# Substitutions in an antibody Fv directed at a Nocardia ANTAR domain-containing protein

The target was an ANTAR domain-containing protein from Nocardia.

Target sequence: MMTSDETQHIARCVGGDRWVVSWLPGRTLSGQQAVTAMTIAATVSRTEPTEAEWSMLDNMALELGLTAREAVGMVTSEDRDIRQTPRPRRRTLE

Starting Fv, numbered sequentially along each chain: VH: QITLKESGPTLVKPTQTLTLTCTFSGFSLSTPGVLVSWIRQPPGKALEWLALIDWDDRKENNPSLKSRLTVTKDTSKNQVVLTMTNMDPVDTATYYCARSWNRYLFQYWGQGTLVTVSS VL: DIQMTQSPSSLSTSVGDRVTITCRASQGIDDYLAWYQQKPGKAPKLLIYEASRLQSGVASRFSGSGSGTDFTFTISSLQPEDVATYFCQQDYDDTLTFGQGTKLEIK

The predicted pose of the binder on its target:
């Protein structure tokens, strides 16, 4: 399981190099894509991205087949859905 | 360059409905992650969060006031509108609109408008 | 609702002094706490978020610490322009609440 101190989103291994991430329900990701998805969530969950960060988000989101705007919209929409049970966040990458 | 400004009546009578408009510039409320809230401050007292509306038209109201509050937006006009029913003298306060990102961290505020509720 | 209690209610001290203000939450809120500065007739300005993170453009003399229920805001060396009221705010649950404020003056 991957977690980060910067977001309440998590990634969970479902076998081999197959992962699911909380802000991408219904998608199975590679380990590299799961790391990228968690990096996106960590970048945008607590603070507004700078212009430089928006540019980096373009590249990261493309790895997932998304635009930066789509990725940010999905992360922040799911963040609001899970806020009612906040818990200590921990950066854990497996 | 991000600005917000509250407008509306400064004096209302008890039982009347208050309508306030937040007009903003330097951002669009269609940008993912962006939210606008209404927050009030009675003279000499703590700030009280009232309501929010986000980029995806999702809304939340303070539960203690939720039956009295309606928040709407007009993205093409860069406006958010608060309606608060059944005003009472205890609702006398400075009303602010504020912009936040994803979390409820209010980085940008309007100047505020004082609304007095009296007979 | 989560109640935020600040202390002291007011404080008068000298330029150059260290200022400490506390905020206590009625339940655990992890690090979901912000500090604001508000000058008379003006809207609040965000200084600290996530209990200890300095907002961009804010002077380094301001700092915050704590987690759970007990939080501290510090001005390491008070400046004349720091005369203001300071508020804490939690964003842990859906209903945001603010502390009652601490009025800071210079003697």
């Amino acid at each position: 399981m991957m977690t980060s101190d910067e977001t309440q989103h998590i990634a969970r291994c479902v076998g081999g190099d197959r992962w699911v991430v909380s802000w991408l329900p219904g998608r199975t990701l590679s380990g590299q894509q799961a790391v990228t998805a968690m990096t996106i969530a960590a970048t945008v969950s607590r603070t507004e991205p700078t212009e430089a960060e928006w540019s980096m988000l373009d590249n990261m989101a493309l790895e997932l087949g998304l635009t930066a705007r789509e990725a940010v919209g999905m992360v922040t929409s799911e963040d609001r859905d899970i806020r009612q049970t906040p818990r200590p966040r921990r950066r854990t990458l497996e | 360059q991000i600005t917000l400004k509250e407008s509306g009546p400064t004096l209302v009578k008890p039982t009347q409905t208050l309508t306030l408009t937040c007009t903003f510039s330097g951002f669009s409320l269609s940008t993912p992650g962006v939210l606008v809230s209404w927050i009030r401050q009675p003279p000499g007292k703590a700030l009280e969060w009232l309501a929010l509306i986000d980029w995806d038209d999702r809304k939340e109201n303070n539960p203690s006031l939720k039956s009295r509050l309606t928040v709407t937006k007009d993205t093409s006009k860069n406006q958010v509108v608060l309606t608060m029913t059944n005003m009472d003298p205890v609702d006398t306060a400075t009303y602010y609109c504020a912009r936040s990102w994803n979390r409820y961290l209010f980085q940008y505020w309007g100047q505020g408008t004082l609304v007095t509720v009296s007979s | 609702d989560i109640q935020m209690t600040q202390s002291p209610s007011s404080l008068s001290t000298s330029v150059g002094d260290r200022v400490t203000i506390t905020c206590r939450a009625s339940q655990g809120i992890d690090d979901y706490l912000a500090w604001y500065q508000q000058k008379p007739g003006k809207a609040p300005k965000l200084l600290i978020y996530e209990a200890s993170r300095l907002q961009s453009g804010v002077a380094s003399r301001f700092s915050g610490s704590g987690s759970g229920t007990d939080f501290t805001f510090t001005i390491s060396s008070l400046q004349p322009e720091d005369v203001a009221t300071y508020f804490c705010q939690q964003d842990y649950d859906d209903t945001l609440t603010f502390g009652q404020g601490t009025k800071l003056e210079i003697k």

All structures and changes in binding were computed predictions, and none was confirmed experimentally.

## VH P32→Y/W101→H

By the model's reckoning, VH P32→Y/W101→H bound far more weakly than the starting design, the initial baseline. VH P32 had rested against target R69 and V72, while VH W101 had hydrogen-bonded to the target backbone at V44 and T47. The variant could not be placed reliably, leaving its contacts unknown.

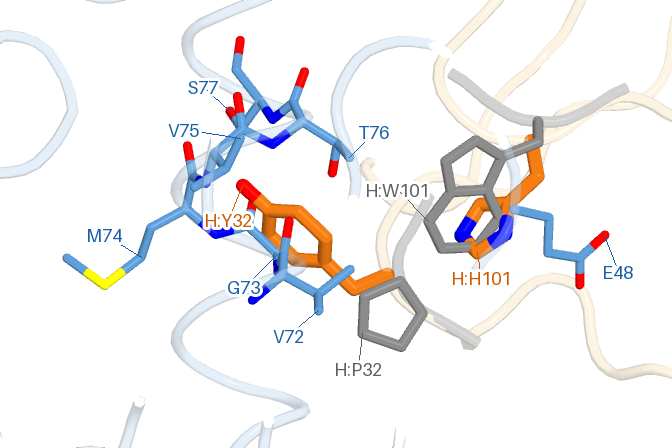
VH P32→Y/W101→H overlaid on the baseline pose near target E48 and V72, with old side chains gray, new ones orange and target residues blue. These views use one predicted model apiece and draw its polar contacts as dashes; the description keeps to bonds found in a majority of the models.

## VH G33→N/R58→W/E60→D/R103→K

The predicted result of VH G33→N/R58→W/E60→D/R103→K was a large loss of binding. VH R58 and E60 had formed salt bridges with target D81 and R80, respectively. Disturbing these pairs may have mattered, but no dependable structure emerged.

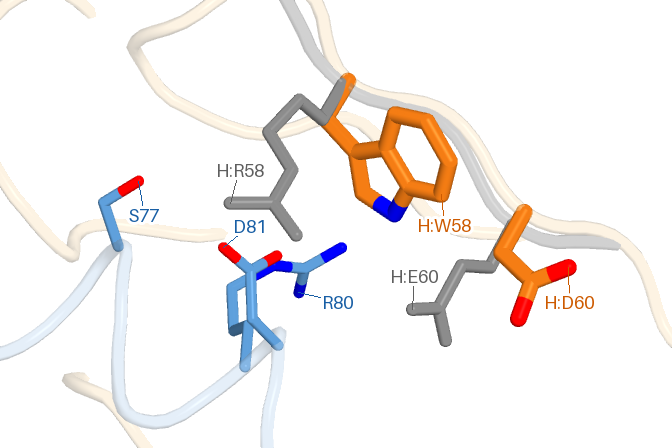
VH R58→W/E60→D overlaid near target S77, R80 and D81.

## VH R99→L/R103→D/L105→F and VL Y92→F

With VH R99→L/R103→D/L105→F and VL Y92→F, engagement was expected to be severely impaired. Leucine could not preserve the salt bridge from VH R99 to target E48, although an uncertain pose left the cause unresolved.

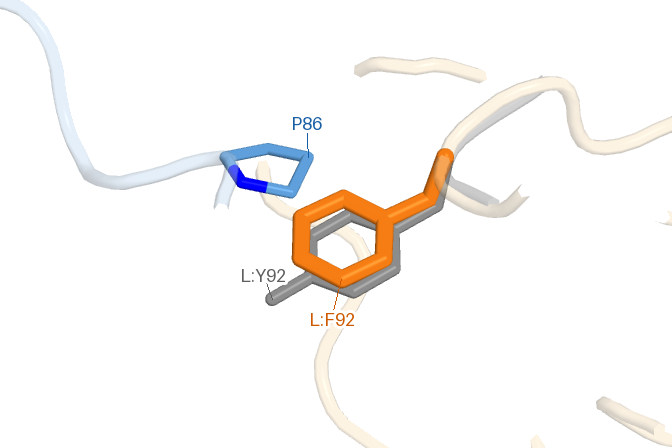
VL Y92→F overlaid near target P86.

## VL Y49→I/Y92→L

The model rated VL Y49→I/Y92→L about as good a binder as the baseline, which was retained. Either residue at VL 49 only grazed target T47. VL L92 gave up the tyrosine's packing against target P86, suggesting that this contact was dispensable.

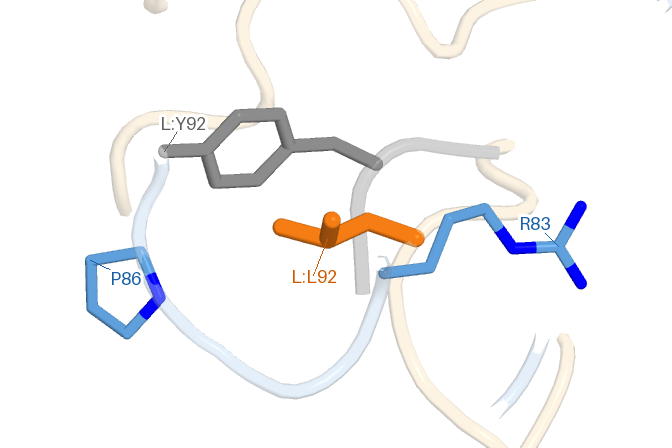
VL Y92→L with target R83 and P86.

## VH R58→G/W101→Y and VL R53→E/D91→Y

Introducing VH R58→G/W101→Y and VL R53→E/D91→Y produced a large computed loss of binding. Glycine removed the VH side chain that had paired with target D81, and VL E53 reversed a charge that had complemented target E6. No reliable complex was available to distinguish these effects.

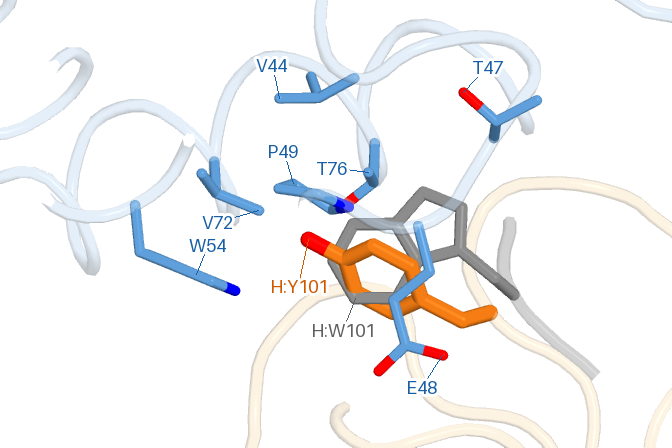
VH W101→Y overlaid near target V44, P49 and V72.

## VH T31→E/R103→S and VL D31→S/D91→N

Engagement was predicted to be impaired by VH T31→E/R103→S and VL D31→S/D91→N. VH S103 removed a positive charge near target R83 and R89, but VL S31 lost the salt bridge to target R46, and VH W101 lost its hydrogen bonds to the target backbone. These losses plausibly outweighed any relief of repulsion.

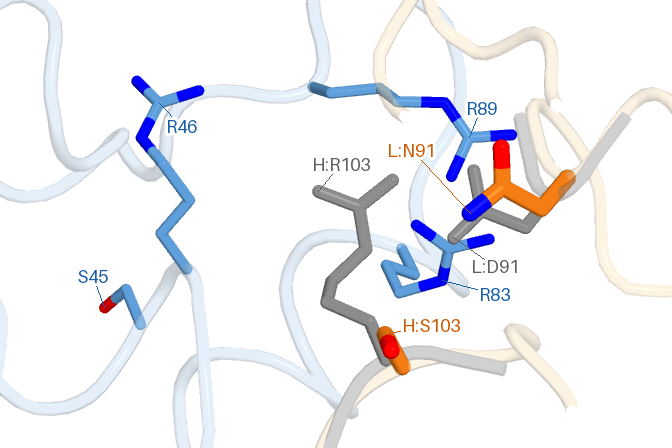
VH R103→S and VL D91→N with target R46, R83 and R89.

## VH R58→F/W101→V/Y104→W and VL R53→L

As modelled, VH R58→F/W101→V/Y104→W with VL R53→L was a far weaker binder. Valine at VH 101 was probably too small to replace tryptophan against target T47, E48, P49 and V72, but no trustworthy pose was obtained to test this.

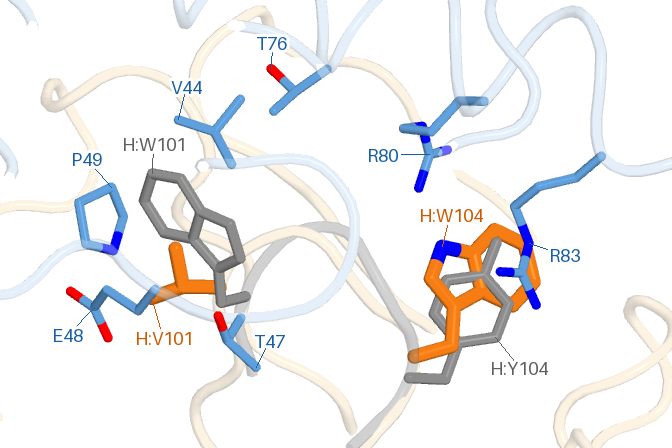
VH W101→V/Y104→W overlaid near target P49, R80 and R83.

## VH W101→Y/Y104→R

The predicted result of VH W101→Y/Y104→R was improved binding, and this variant became the baseline. VH Y101 kept the hydrogen bond to the target V44 backbone, lost that to T47, and lay against T47, E48, P49 and T76. VH R104 made no persistent contact, where tyrosine had brushed target R80 and R83. Hydrogen bonds to target S77 and R83 also disappeared, so the contacts did not readily explain the gain.

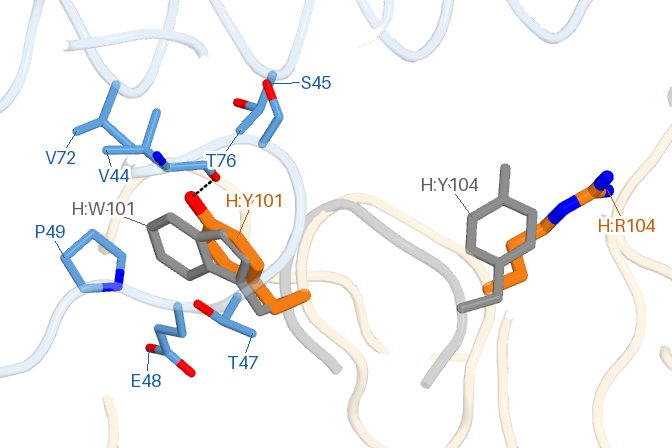
VH W101→Y/Y104→R with target V44, P49 and T76.

## VH V34→I/L105→R

With VH V34→I/L105→R, engagement was expected to be enhanced, and both substitutions were carried forward. VH R105 hydrogen-bonded to the backbone of target R46, whereas leucine had made no lasting contact. VH I34, like valine, only skimmed target E48. The new bond was a plausible explanation, although neither substitution was tested alone.

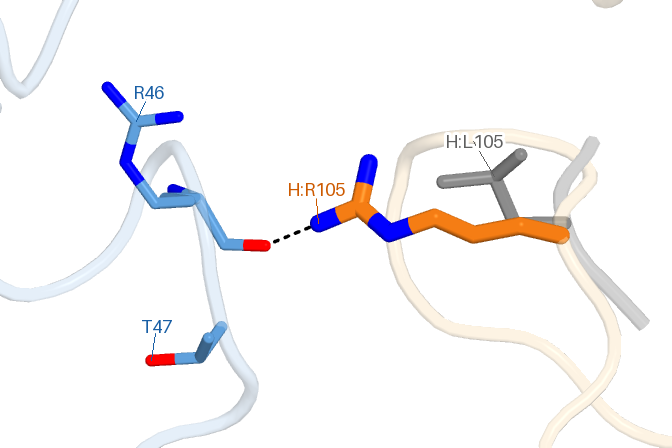
VH L105→R with target R46 and T47.

## VH R99→N/Y101→R

The model judged VH R99→N/Y101→R a far weaker binder than the new baseline. The substitutions removed both the charge paired with target E48 and the ring seated among target V44, P49 and V72. Any replacement contacts could not be established.

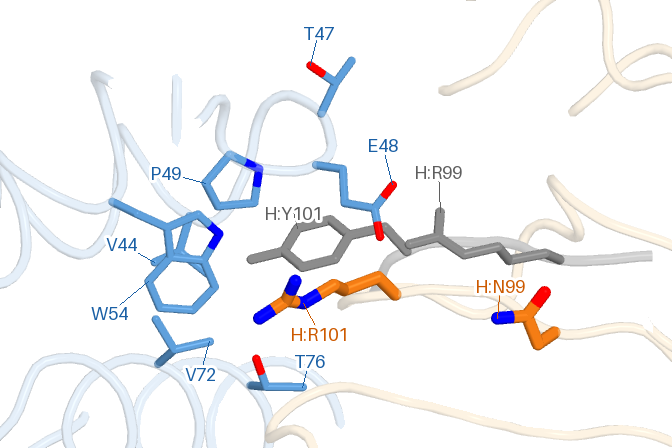
VH R99→N/Y101→R with target V44, E48 and P49.

## VH G33→S/Y101→F and VL Y32→L/R53→Y

Adopting VH G33→S/Y101→F and VL Y32→L/R53→Y led to a large predicted loss of binding. VH F101 retained much of the packing but, lacking the hydroxyl, made no hydrogen bond to target V44. VH N102 lost its bonds to target S45 and D79, and VL Y53 lost the salt bridge to target E6. New hydrogen bonds, including those from VH S33 to target V72 and T76, apparently did not compensate.

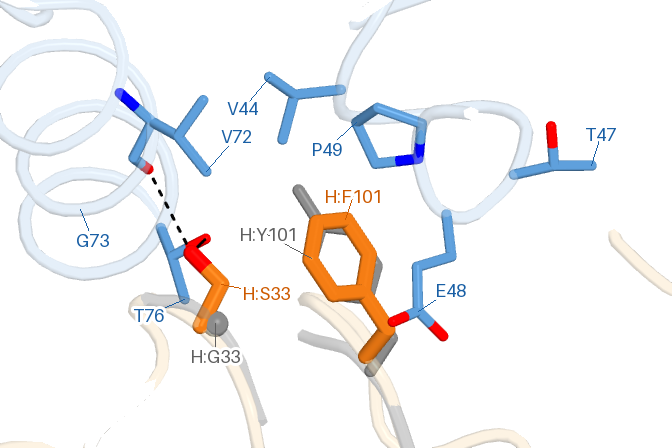
VH G33→S/Y101→F with target V44, V72 and T76.

## VH D54→I/W55→A and VL R53→Q/Y92→M

Engagement was computed to be greatly impaired by VH D54→I/W55→A and VL R53→Q/Y92→M. VH I54 still touched target R80 but could not pair with its charge, and VH A55 no longer reached target G73. The pose shifted, and the salt bridges from VH E60 to target R80 and from VL 53 to target E6 were also lost.

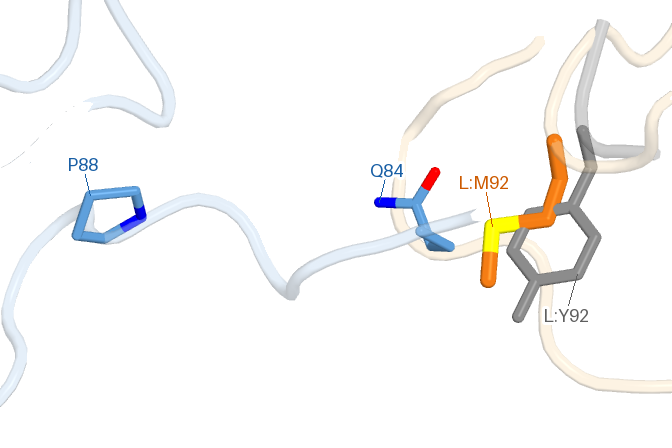
VL Y92→M with target Q84 and P88.

## VH P32→A/R58→A

By the model's estimate, VH P32→A/R58→A bound far more weakly than the baseline. The proline had packed against target R69 and V72, and the arginine had paired with target D81. Without a credible pose, this variant alone could not show which loss mattered.

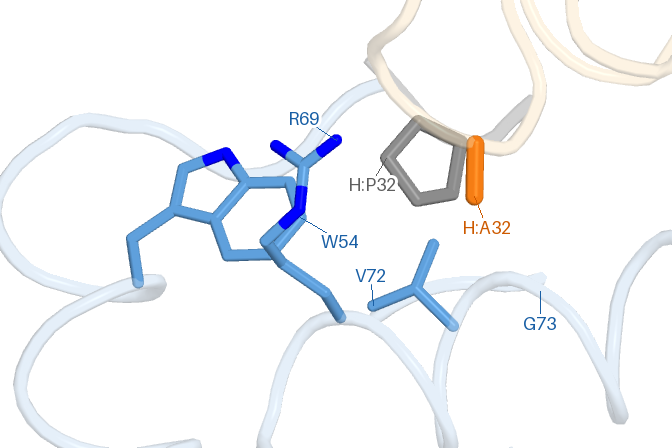
VH P32→A overlaid near target R69 and V72.

## VH G33→S and VL E50→Q

The computed result of VH G33→S with VL E50→Q was a loss of binding. VH S33 gained a hydrogen bond to target T76, while VL Q50 exchanged a salt bridge and packing with target R46 for a hydrogen bond. The lost charge may have been responsible, though a cost from replacing glycine could not be excluded.

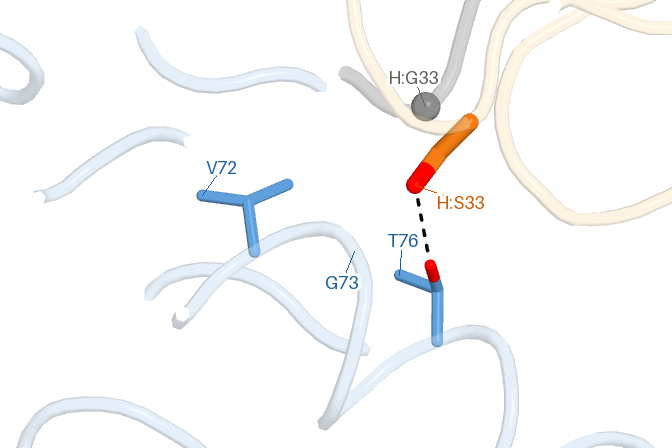
VH G33→S with target V72, G73 and T76.

## VH P32→E and VL Y92→D

With VH P32→E and VL Y92→D, engagement was expected to deteriorate sharply. Acids replaced the proline against target R69 and V72 and the tyrosine against target P88, and the pose was indeterminate. Because VL 92 had tolerated leucine, the proline seemed the likelier cause.

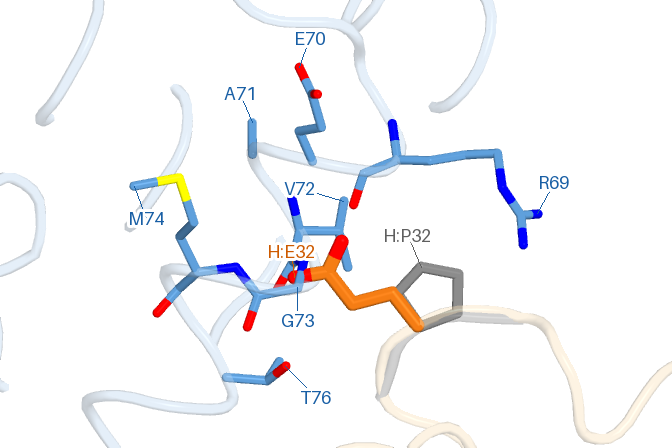
VH P32→E overlaid near target R69, E70 and V72.

## VH L35→Y/D54→S

The model placed VH L35→Y/D54→S roughly level with the baseline, which was kept. VH S54 lost the salt bridge to target R80, but VH Y35 hydrogen-bonded to that arginine, which leucine had scarcely reached. One polar contact may have offset the other.

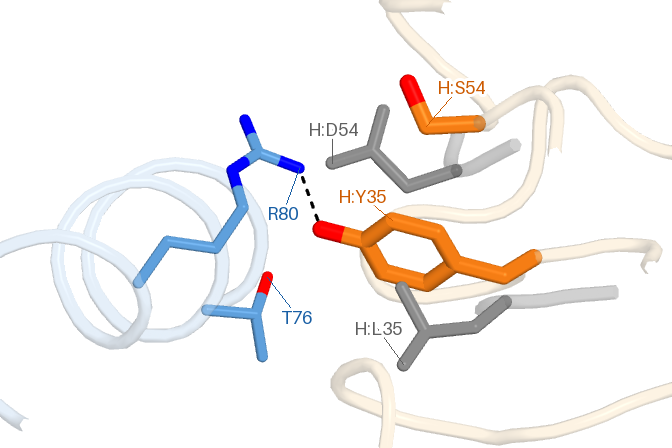
VH L35→Y/D54→S with target T76 and R80.

## VH L35→G/R58→A and VL Y32→D/Y92→Q

Introducing VH L35→G/R58→A and VL Y32→D/Y92→Q improved predicted binding, and the variant became the baseline. VL D32 formed a salt bridge with target R46, replacing a marginal contact with target Q8. VH A58 gave up the pairing with target D81 but removed a positive charge beside target R80. That arginine gained VH D56 as a partner, lost VH E60 and now lay near VH R103. VH G35 and VL Q92 made little or no contact. Better charge matching was a plausible, though not isolated, cause.

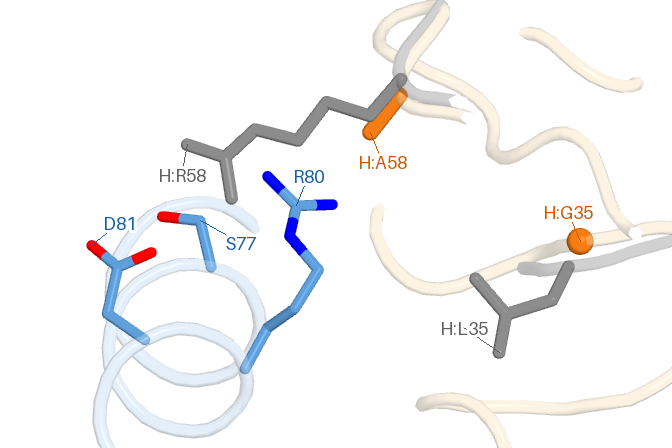
VH L35→G/R58→A with target S77, R80 and D81.

## VH R105→Q and VL Y49→N

Engagement was predicted to be severely impaired by VH R105→Q with VL Y49→N. VH R105 had bonded to the target R46 backbone, whereas VL Y49 had only brushed target T47. This hinted at a role for the arginine, but the variant yielded no reliable pose.

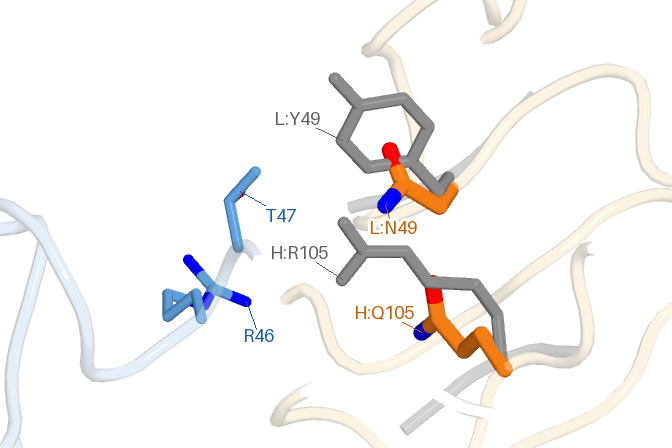
VH R105→Q and VL Y49→N overlaid near target R46 and T47.

## VH V34→I/L35→G/R58→A/W101→Y/Y104→R/L105→R and VL Y32→D/Y92→Q

The best design combined these substitutions and was predicted to bind far better than the starting Fv.

Final sequence: VH: QITLKESGPTLVKPTQTLTLTCTFSGFSLSTPGIGVSWIRQPPGKALEWLALIDWDDAKENNPSLKSRLTVTKDTSKNQVVLTMTNMDPVDTATYYCARSYNRRRFQYWGQGTLVTVSS VL: DIQMTQSPSSLSTSVGDRVTITCRASQGIDDDLAWYQQKPGKAPKLLIYEASRLQSGVASRFSGSGSGTDFTFTISSLQPEDVATYFCQQDQDDTLTFGQGTKLEIK

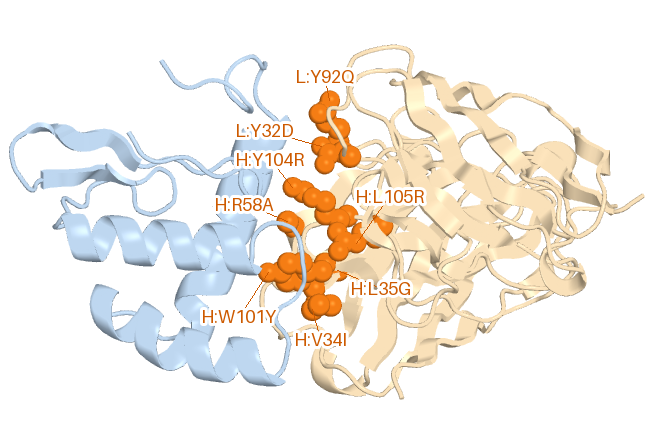
The final complex, with the target pale blue, the binder pale orange and substituted side chains as orange spheres.

The predictions favored a large, hydrogen-bonding aromatic residue at VH 101, tyrosine in the best design, which reached the target V44 backbone while packing among T47, E48, P49, V72 and T76. Around it, VH R99 paired with target E48, VH N102 bonded to target S45 and D79, VH R104 ultimately paired with target D79, and VH R105 reached the target R46 backbone. VH P32 and W55 supplied packing along the target helix from R69 to S77.

The target's arginines were best met by acids: VL D31, D32 and E50 at R46, VH D54 and D56 at R80, and VL D94 at R83. VH 35, VH 58 and VL 92 accepted some replacements. The predictions disfavored replacing VH P32, G33 or R99, neutralizing the acids around target R46, removing VL R53 from beside target E6, and placing histidine, valine, arginine or phenylalanine at VH 101. Each preference remained an inference, because every variant carried more than one substitution.